# Fitting a nanobody to a TatD DNase family protein

A surface that mixes exposed hydrophobic groups with charged and polar ones poses a double problem: a binder must cover the former while replacing the hydrogen bonds that the latter make with water. Here the surface, made mostly of loops, belongs to a TatD DNase family protein from Fibrobacteraceae, and the binder is a nanobody.

Target sequence: MNFVDPHCHMDSFTEKSGIDLDSWWNTVSPKPDAILHVACEKSGFDYAEKISRLYPNVYTAFGIHPQNADSYDAETEECLMRLWASPKTVGIGEIGFDYHYETASRKKQREVFERQLEIGLPFHKVFVLHLREADDDSLNVLQHAHLQNATLHIHSCTASCRFVEAALQLPCRVYVGFTGILTFKNAESVREAASRVPLNRLLLETDSPYLAPVPFRGKPSHAGMIPQIGEVLAQVKNIPFEELMKQVRQNTRDCYGI

Starting nanobody: EVQLVESGGGLVQPGGSLRLSCAASGFTFFDDPDIGWVRRAPGKGEELVARMDAYYETTSYADSVKGRFTISADISKNTAYLQMNSLRVEDTAVYYCAKLKIRRGKVILPGGYWGQGTLVTVSS

Modelled complex:
């Protein structure tokens, strides 16, 4: 079975689990074809760059997360453009909105989000979106960002069906990612949203080390747990598990080139 | 109606351990993941001893309890926990489970919804 984890935080995983990346990679079963490590602030960029050089199957995304929007400055922007030019960088992210905490003002979050979309577009990488409790402003930004040839990954979708359907109508390629939340007993709304996404636009991801799917609750999640999320997604889409996993593997290749 | 019901308090000797539980109803940790434990010692105000985002499983602790207390939650059971180890006499307080109010990334106290509390007494 072939799969990719297109969204994980391996620095946080090694810290939370106590298992270093080498040990994990050499022992993980089932083994992913590749993982995408997402760096959300400048302090994590060196680690991300290092592991992408050391491991051929580790790819990266770089961006300034909305909770870190106040740290976005010209030096950071210059650093991002250099990192985005690398062939091992397949994504621009995690960027977007977080109105749950609103650590940075909504105005600042919007400025940083729009700026990263604007300067990132010529690099032709996937935009990895963190959109939390901000459906209307998210749609407004995405509808006006001139994304006609862009690819978007809505990471760990917990948004409404209305948002998902509207996002899928944008004039660009939109992929919608689902994490271990999909397996939670009380996550009926997330499963409903997943049912609305076309088969060729679905992604499976962990957000490692967080959100371990059933039956691994209480453990740090990792890419080896992707099949458990896929079992539930196959049920939601009413297709055989093996067929779903083949489709999602192809979706990841179409989305990210990995 | 939002309800939080704490349990697990009692009398324990210094150096002992207790595990507090909090059953939530009227909301879910899935929708409202900002959960915490607040204590009120005799003659003192409220102290936030532990908080978590139950969705992302991130945690933080007051300096007075770091290394001794652990907050956790089970979203599927809508239940939060506080494991209290190496208890000291100064940990004597009524402990409240709280659905926290967050403003600009910070917990607002007093604020949010609290349970009735469970008494923890640390005494030889």
């Amino acid at each position: 079975m072939n799969f990719v984890d297109p969204h994980c935080h391996m620095d946080s995983f090694t810290e939370k689990s106590g298992i270093d990346l080498d040990s994990w990679w050499n022992t993980v079963s089932p083994k992913p074809d590749a993982i995408l490590h997402v760096a959300c602030e400048k302090s994590g960029f060196d680690y991300a760059e290092k592991i992408s050089r050391l491991y051929p199957n580790v790819y990266t995304a770089f961006g300034i997360h909305p909770q870190n929007a106040d740290s976005y400055d010209a030096e950071t922007e210059e650093c991002l453009m250099r990192l985005w030019a690398s062939p091992k960088t397949v994504g621009i992210g995690e960027i977007g909105f977080d109105y749950h905490y609103e650590t940075a003002s909504r105005k600042k979050q919007r400025e940083v989000f729009e700026r990263q979309l604007e300067i990132g577009l010529p690099f032709h990488k996937v935009f990895v979106l963190h959109l939390r409790e901000a459906d209307d402003d998210s749609l407004n930004v995405l509808q006006h960002a001139h994304l006609q040839n862009a690819t978007l990954h809505i990471h760990s979708c917990t948004a409404s069906c209305r948002f998902v359907e509207a996002a899928l109508q944008l004039p660009c390629r939109v992929y919608v990612g689902f994490t271990g939340i999909l397996t939670f007993k009380n996550a009926e709304s997330v499963r409903e949203a997943a049912s609305r996404v076309p088969l060729n636009r679905l992604l499976l991801e962990t957000d490692s080390p967080y959100l371990a799917p059933v039956p691994f609750r209480g453990k740090p999640s990792h890419a080896g747990m992707i099949p458990q999320i896929g079992e539930v997604l196959a049920q939601v889409k009413n297709i055989p598990f093996e067929e779903l996993m083949k489709q999602v593997r192809q979706n990841t290749r179409d989305c990210y080139g990995i | 109606e939002v309800q939080l019901v704490e349990s697990g308090g009692g009398l324990v000797q210094p150096g002992g351990s207790l595990r507090l539980s909090c059953a939530a109803s009227g909301f879910t940790f899935f929708d409202d993941p900002d959960i915490g434990w607040v204590r009120r010692a005799p003659g003192k105000g409220e102290e936030l001893v532990a908080r978590m985002d139950a969705y992302y499983e991130t945690t933080s602790y007051a300096d007075s309890v770091k290394g001794r207390f652990t907050i956790s939650a089970d979203i599927s059971k809508n239940t939060a926990y506080l494991q209290m180890n190496s208890l000291r006499v100064e940990d004597t307080a009524v402990y409240y489970c709280a659905k926290l109010k967050i403003r600009r990334g910070k917990v607002i106290l007093p604020g949010g919804y609290w349970g009735q509390g469970t008494l923890v007494t640390v005494s030889s």

Residues are numbered sequentially along each chain, not by an antibody scheme. Every structure and every effect on binding described here comes from computation rather than experiment. Each mutant is compared with the parent sequence, meaning the best design up to that point.

## The CDR2 loop and its CDR1 neighbour

The first substitution, M52I, changes a CDR2 methionine that has no lasting contact with the target. The M52I mutant is predicted to bind more strongly, and it becomes the parent sequence. I52 makes no lasting contact either, but its neighbours shift: binder Y55 trades target T158 for L211, binder Y56 and T58 meet target Y210, and binder D53 stops packing against target Y101. The branched side chain may act indirectly, by changing how the loop sits.

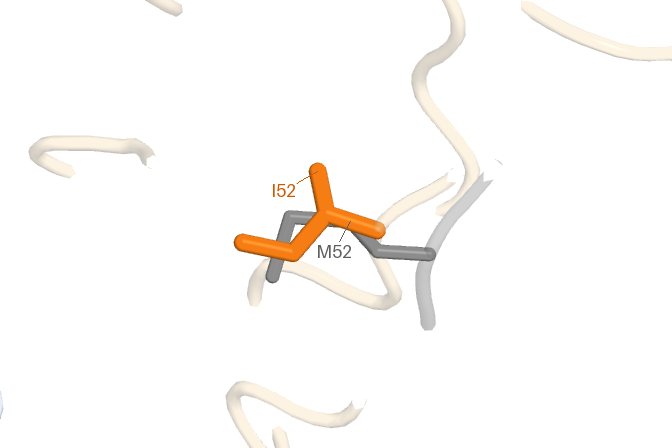
M52I is shown with the old side chain in gray and the new one in orange; target residues, blue in other close-ups, are too distant to be drawn. Dashes in these pictures mark polar contacts in a single prediction; some don't hold up in repeat predictions, and the text doesn't count them.

The next mutant combines F30V in CDR1 with Y55F in CDR2. In the parent sequence, F30 lies against target I181, F184, N186 and A187, and Y55 against target I181 and L211. When you put both substitutions into the binder, predicted affinity falls sharply. No reliable bound arrangement emerges. Valine may be too small to replace the ring, although the lost tyrosine hydroxyl could also matter.

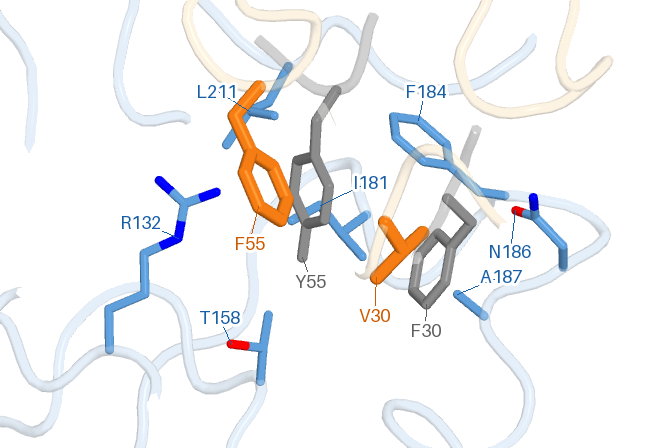
F30V and Y55F are shown with target residues including I181, F184, N186, A187 and L211.

F30V is also paired with E57W. Binder E57 packs and forms a salt bridge with target R217, hydrogen-bonds to the backbone of target G218, and bonds through its own backbone to target K16. Carrying this pair, the nanobody is expected to be a far weaker binder than the parent sequence. Its position on the target becomes uncertain. Tryptophan cannot keep the salt bridge, but that cost cannot be separated from the loss of F30.

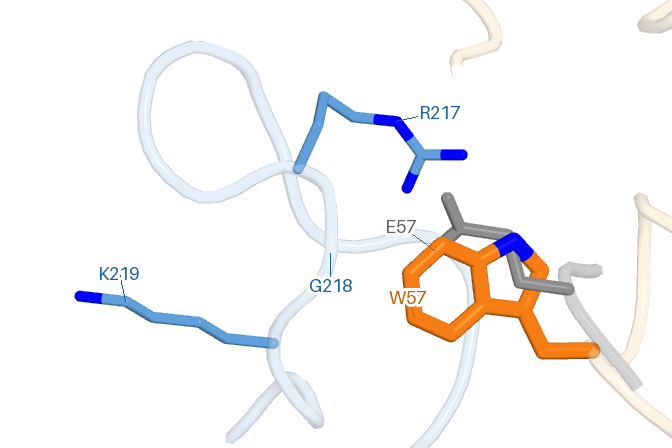
E57W is shown beside target R217, G218 and K219.

F30M replaces the same phenylalanine, together with R51E at a CDR2 arginine that only grazes target Y101. Computed binding after these substitutions is much weaker. The complex cannot be modelled with confidence. Flexible methionine may be a poor substitute for a flat ring, or the charge reversal may disturb a binder surface that already carries D34 and D53.

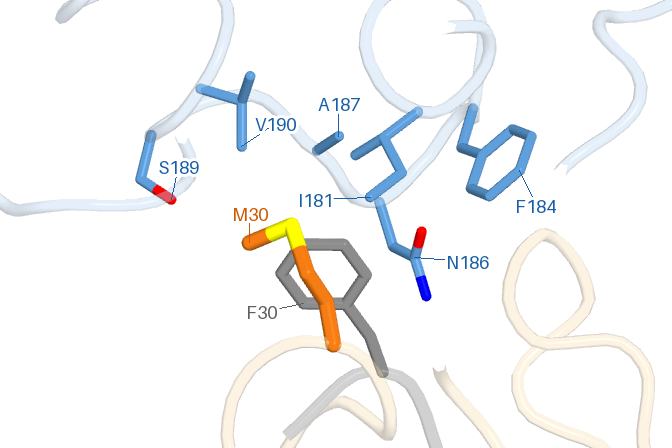
F30M is shown with target I181, F184, N186, A187, S189 and V190.

## CDR3 and the contacts around target R217

P110S replaces a CDR3 proline that has no persistent target partner. The P110S mutant is predicted to bind less strongly. Serine finds no partner either. Elsewhere, binder F30, D34 and D53 gain packing with target V190, H100 and Y101 respectively, while binder F30, Y55 and Y56 lose target F184, L211 and Y210. Proline restricts the backbone, so removing it may let the nanobody settle differently.

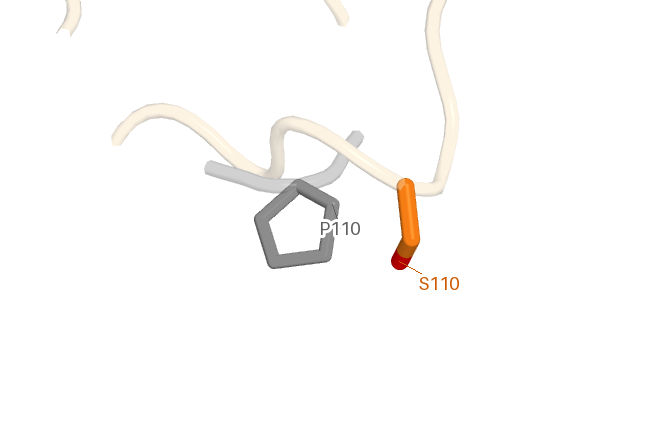
P110S is shown, with no target residue near enough to draw.

A54D and R104Y come together. The backbone of binder A54 hydrogen-bonds to target R217, while binder R104 brushes the target loop from Y101 to S105. When you introduce both, modelled affinity drops steeply. With no dependable structure, contacts cannot explain the result. Aspartate may fit poorly where alanine sat, or tyrosine may suit the neighbourhood of acidic target E102 less well than arginine.

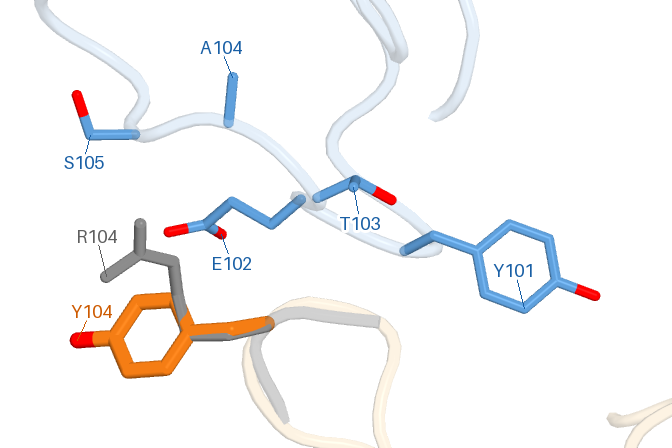
R104Y, laid onto the pose of the parent sequence, is shown with target Y101 through S105.

G111E adds an acidic side chain at a CDR3 position without stable target contact. Carrying G111E, the nanobody is expected to be a weaker binder than the parent sequence. E111 does not engage the target. The packing gains seen with P110S recur, while binder F30 loses target F184 and N186 and binder Y56 loses target Y210. The shared losses suggest that packing on F184 and Y210 is worth more than what replaces it.

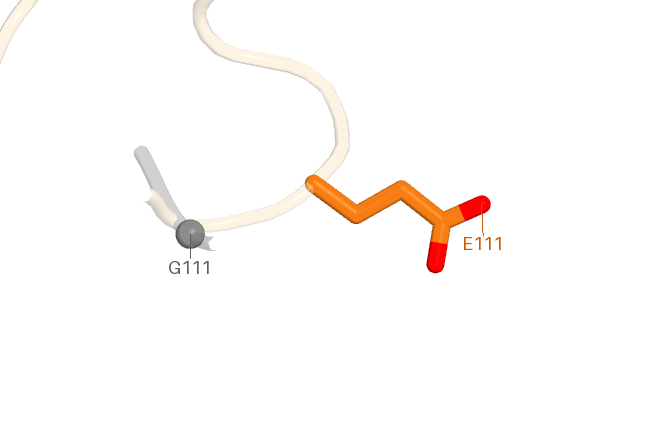
G111E is shown with the old binder laid onto the new pose and no target residue within drawing range.

E57Y changes only the binder glutamate that contacts target K16, R217 and G218. Predicted binding after E57Y is weaker. Tyrosine rests against G218, but the salt bridge and hydrogen bonds disappear, while binder Y55 regains target T158. An aromatic ring probably cannot repay the loss of a carboxylate beside an arginine and an accessible backbone.

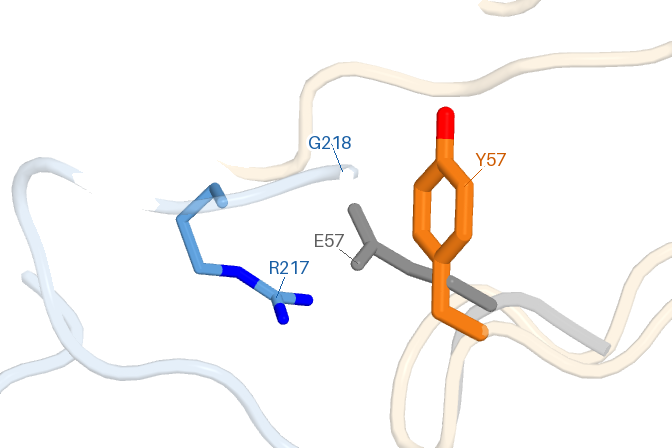
E57Y is shown beside target R217 and G218.

## The target loop at H100 and Y101

G105T alters a CDR3 glycine whose backbone hydrogen-bonds to the backbone of target Y101. The G105T mutant is predicted to bind far less strongly. No convincing placement on the target is found. Backbone pairing needs a close approach, and threonine, branched right next to the main chain, may obstruct it or disfavor the required bend.

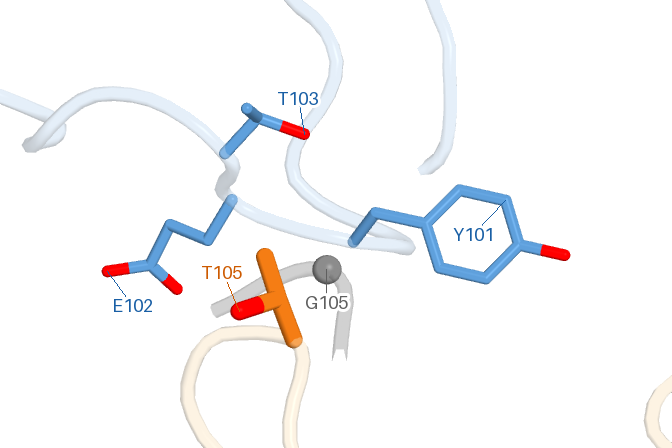
G105T is shown with target Y101, E102 and T103.

P33M replaces a CDR1 proline that sits against target H100. When you put P33M into the binder, computed affinity falls a long way. The bound structure is too uncertain to assign new contacts. Methionine is longer and less constrained than proline, so it may crowd the histidine or loosen the loop that presents binder F30 and D34.

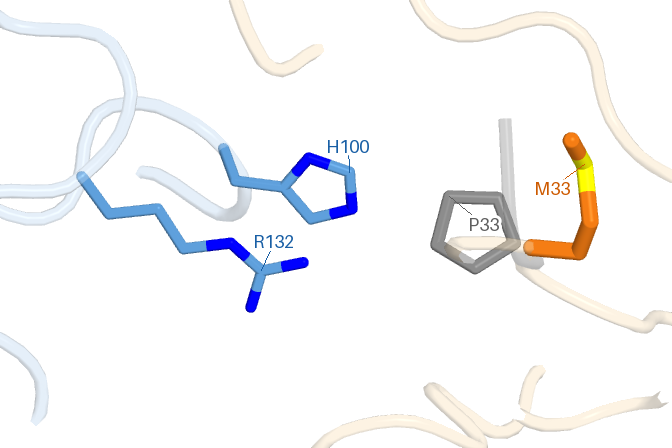
P33M is shown with target H100 and R132.

## Around target F184 and R132

T28D is combined with Y55L. Binder T28 has no regular contact with the target, whereas Y55 touches target I181 and L211. Carrying both substitutions, the nanobody is expected to be a stronger binder than the parent sequence, and it takes over that role. D28 packs against target N186 and hydrogen-bonds to it, while L55 keeps I181 and exchanges L211 for target F184. A polar bond at the edge of the patch and an aliphatic side chain on its hydrophobic part could each help, but neither is tested alone.

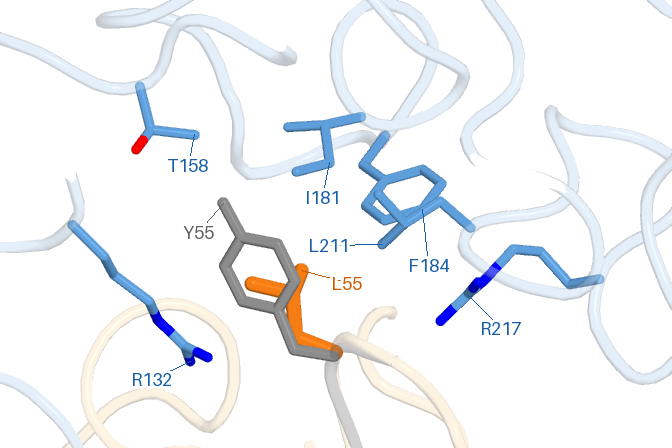
Y55L is shown with target R132, T158, I181, F184, L211 and R217.

The next pair is D31S and D53H. Binder D31 makes no sustained contact, but D53 hydrogen-bonds to target Y101 and forms a salt bridge with target R132. Modelled binding after these substitutions is stronger, and both pass into the parent sequence. S31 remains unengaged and H53 only skims Y101. Binder D28, L55 and Y56 also lose packing with target N186, I181 and R132 respectively. These contacts do not explain the gain, although shedding two carboxylates might lower the cost of removing water from the binding face.

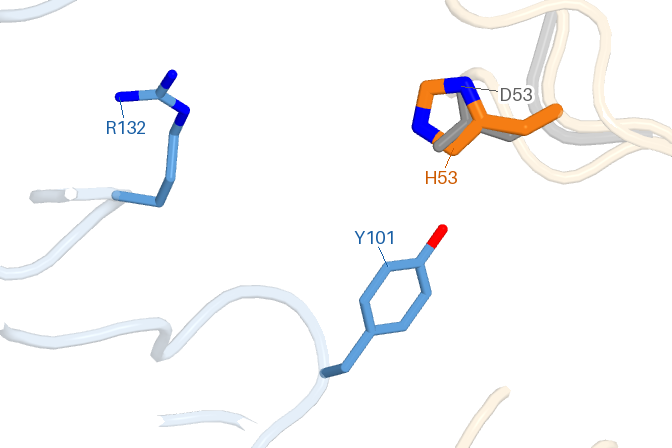
D53H is shown with target Y101 and R132.

F30I is a lone substitution at the binder ring that covers target I181, F184, N186 and A187. The F30I mutant is predicted to bind less strongly. Isoleucine reaches the same residues, binder H53 gains a hydrogen bond to target Y101, and binder L55 gains packing with target I181 and L211. However, the backbone bonds from binder L55 to target R217 and from binder G105 to target Y101 are lost, as is the contact of binder T58 with target Y210. The shape of the phenyl ring may therefore help position the whole interface.

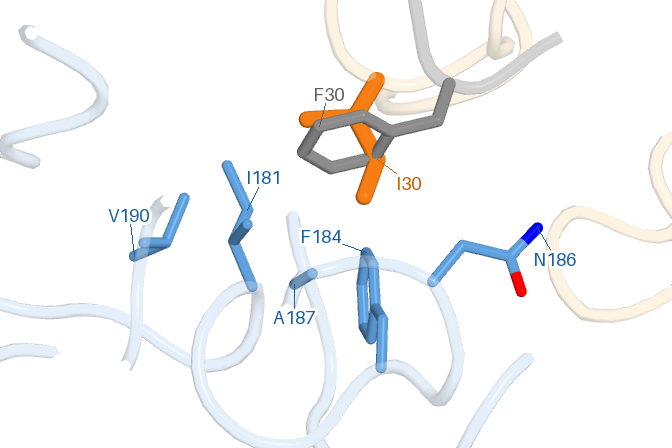
F30I is shown with target I181, F184, N186, A187 and V190.

## Hydrogen bonds to the target loops

D34Y and A54W introduce two large aromatic side chains. Binder D34 hydrogen-bonds to target H100 and Y101 and packs against the latter, while the backbone of binder A54 bonds to target R217. When you make both substitutions, predicted affinity falls greatly. No trustworthy complex results. Losing the carboxylate, or crowding either site, could be responsible.

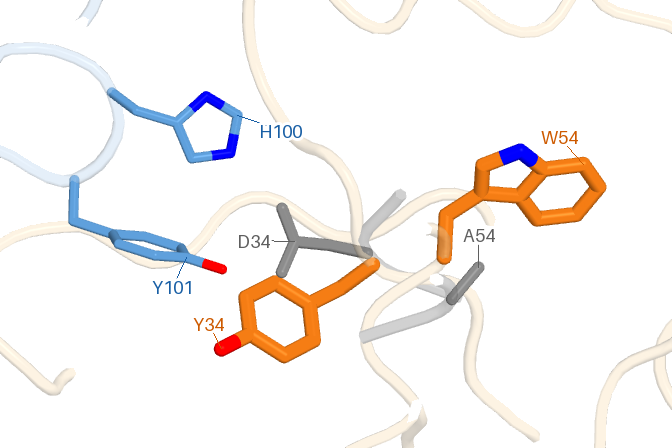
D34Y and A54W, laid onto the pose of the parent sequence, are shown with target H100 and Y101.

G105R places a long, charged side chain on the binder glycine that pairs with the backbone of target Y101. Carrying G105R, the nanobody is expected to be a weaker binder than the parent sequence. Arginine hydrogen-bonds to the backbone of target Q67 and leans on target T103, but the Y101 pairing is gone. Together with G105T, this suggests that the pairing depends on the small size or backbone freedom of glycine.

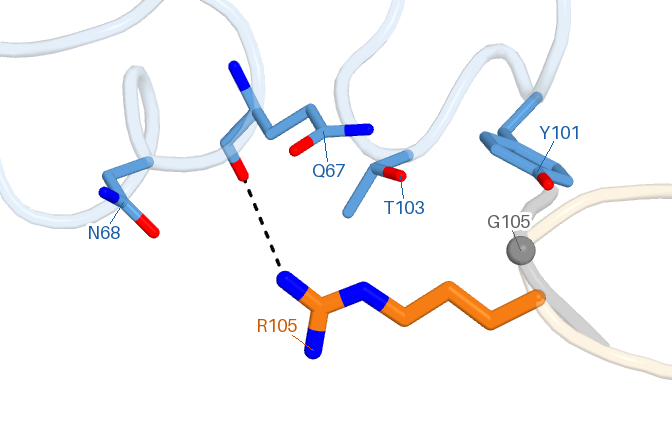
G105R is shown with target Q67, N68, Y101 and T103.

## The interface as a whole

The best design carries T28D, D31S, M52I, D53H and Y55L. It is predicted to bind far more strongly than the starting nanobody, and its interface is modelled with moderate confidence.

Final nanobody: EVQLVESGGGLVQPGGSLRLSCAASGFDFFSDPDIGWVRRAPGKGEELVARIHALYETTSYADSVKGRFTISADISKNTAYLQMNSLRVEDTAVYYCAKLKIRRGKVILPGGYWGQGTLVTVSS

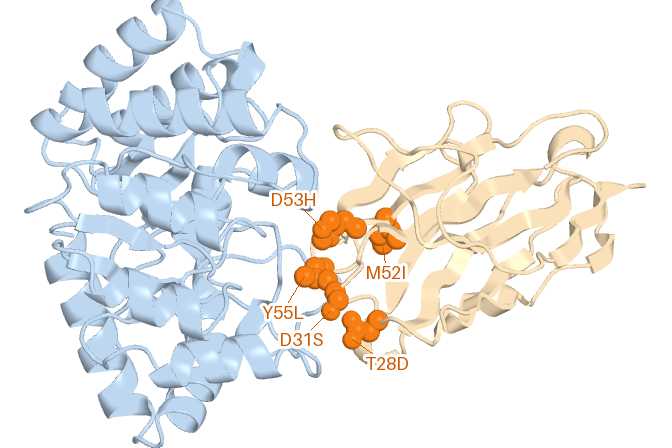
The final complex is shown with the target in pale blue, the binder in pale orange and the side chains that differ from the start as orange spheres.

The predictions favor a binder that covers the hydrophobic groups of this target while keeping close hydrogen bonds to its loops. Around target I181 and F184, that means phenylalanine at binder position 30, supported by the aliphatic L55 and framework I75. Binder Y56 and T58 cover target Y210, and glutamate is preferred to tyrosine at binder position 57, beside target R217 and G218. At target H100 and Y101, the favored binder keeps proline at 33, a hydrogen-bonding aspartate at 34, hydrophobic I102 and glycine at 105. Small A54 bonds through its backbone to target R217, although it and D34 are varied only in double mutants.

Away from direct contact, the predictions favor binder I52, P110 and G111. They also favor D28 with L55, and S31 with H53, though the evidence covers these only as pairs. They argue against replacing the ring at binder position 30, adding bulk where a backbone meets the target, and assuming that a proline or glycine is free to change because it touches nothing on the target.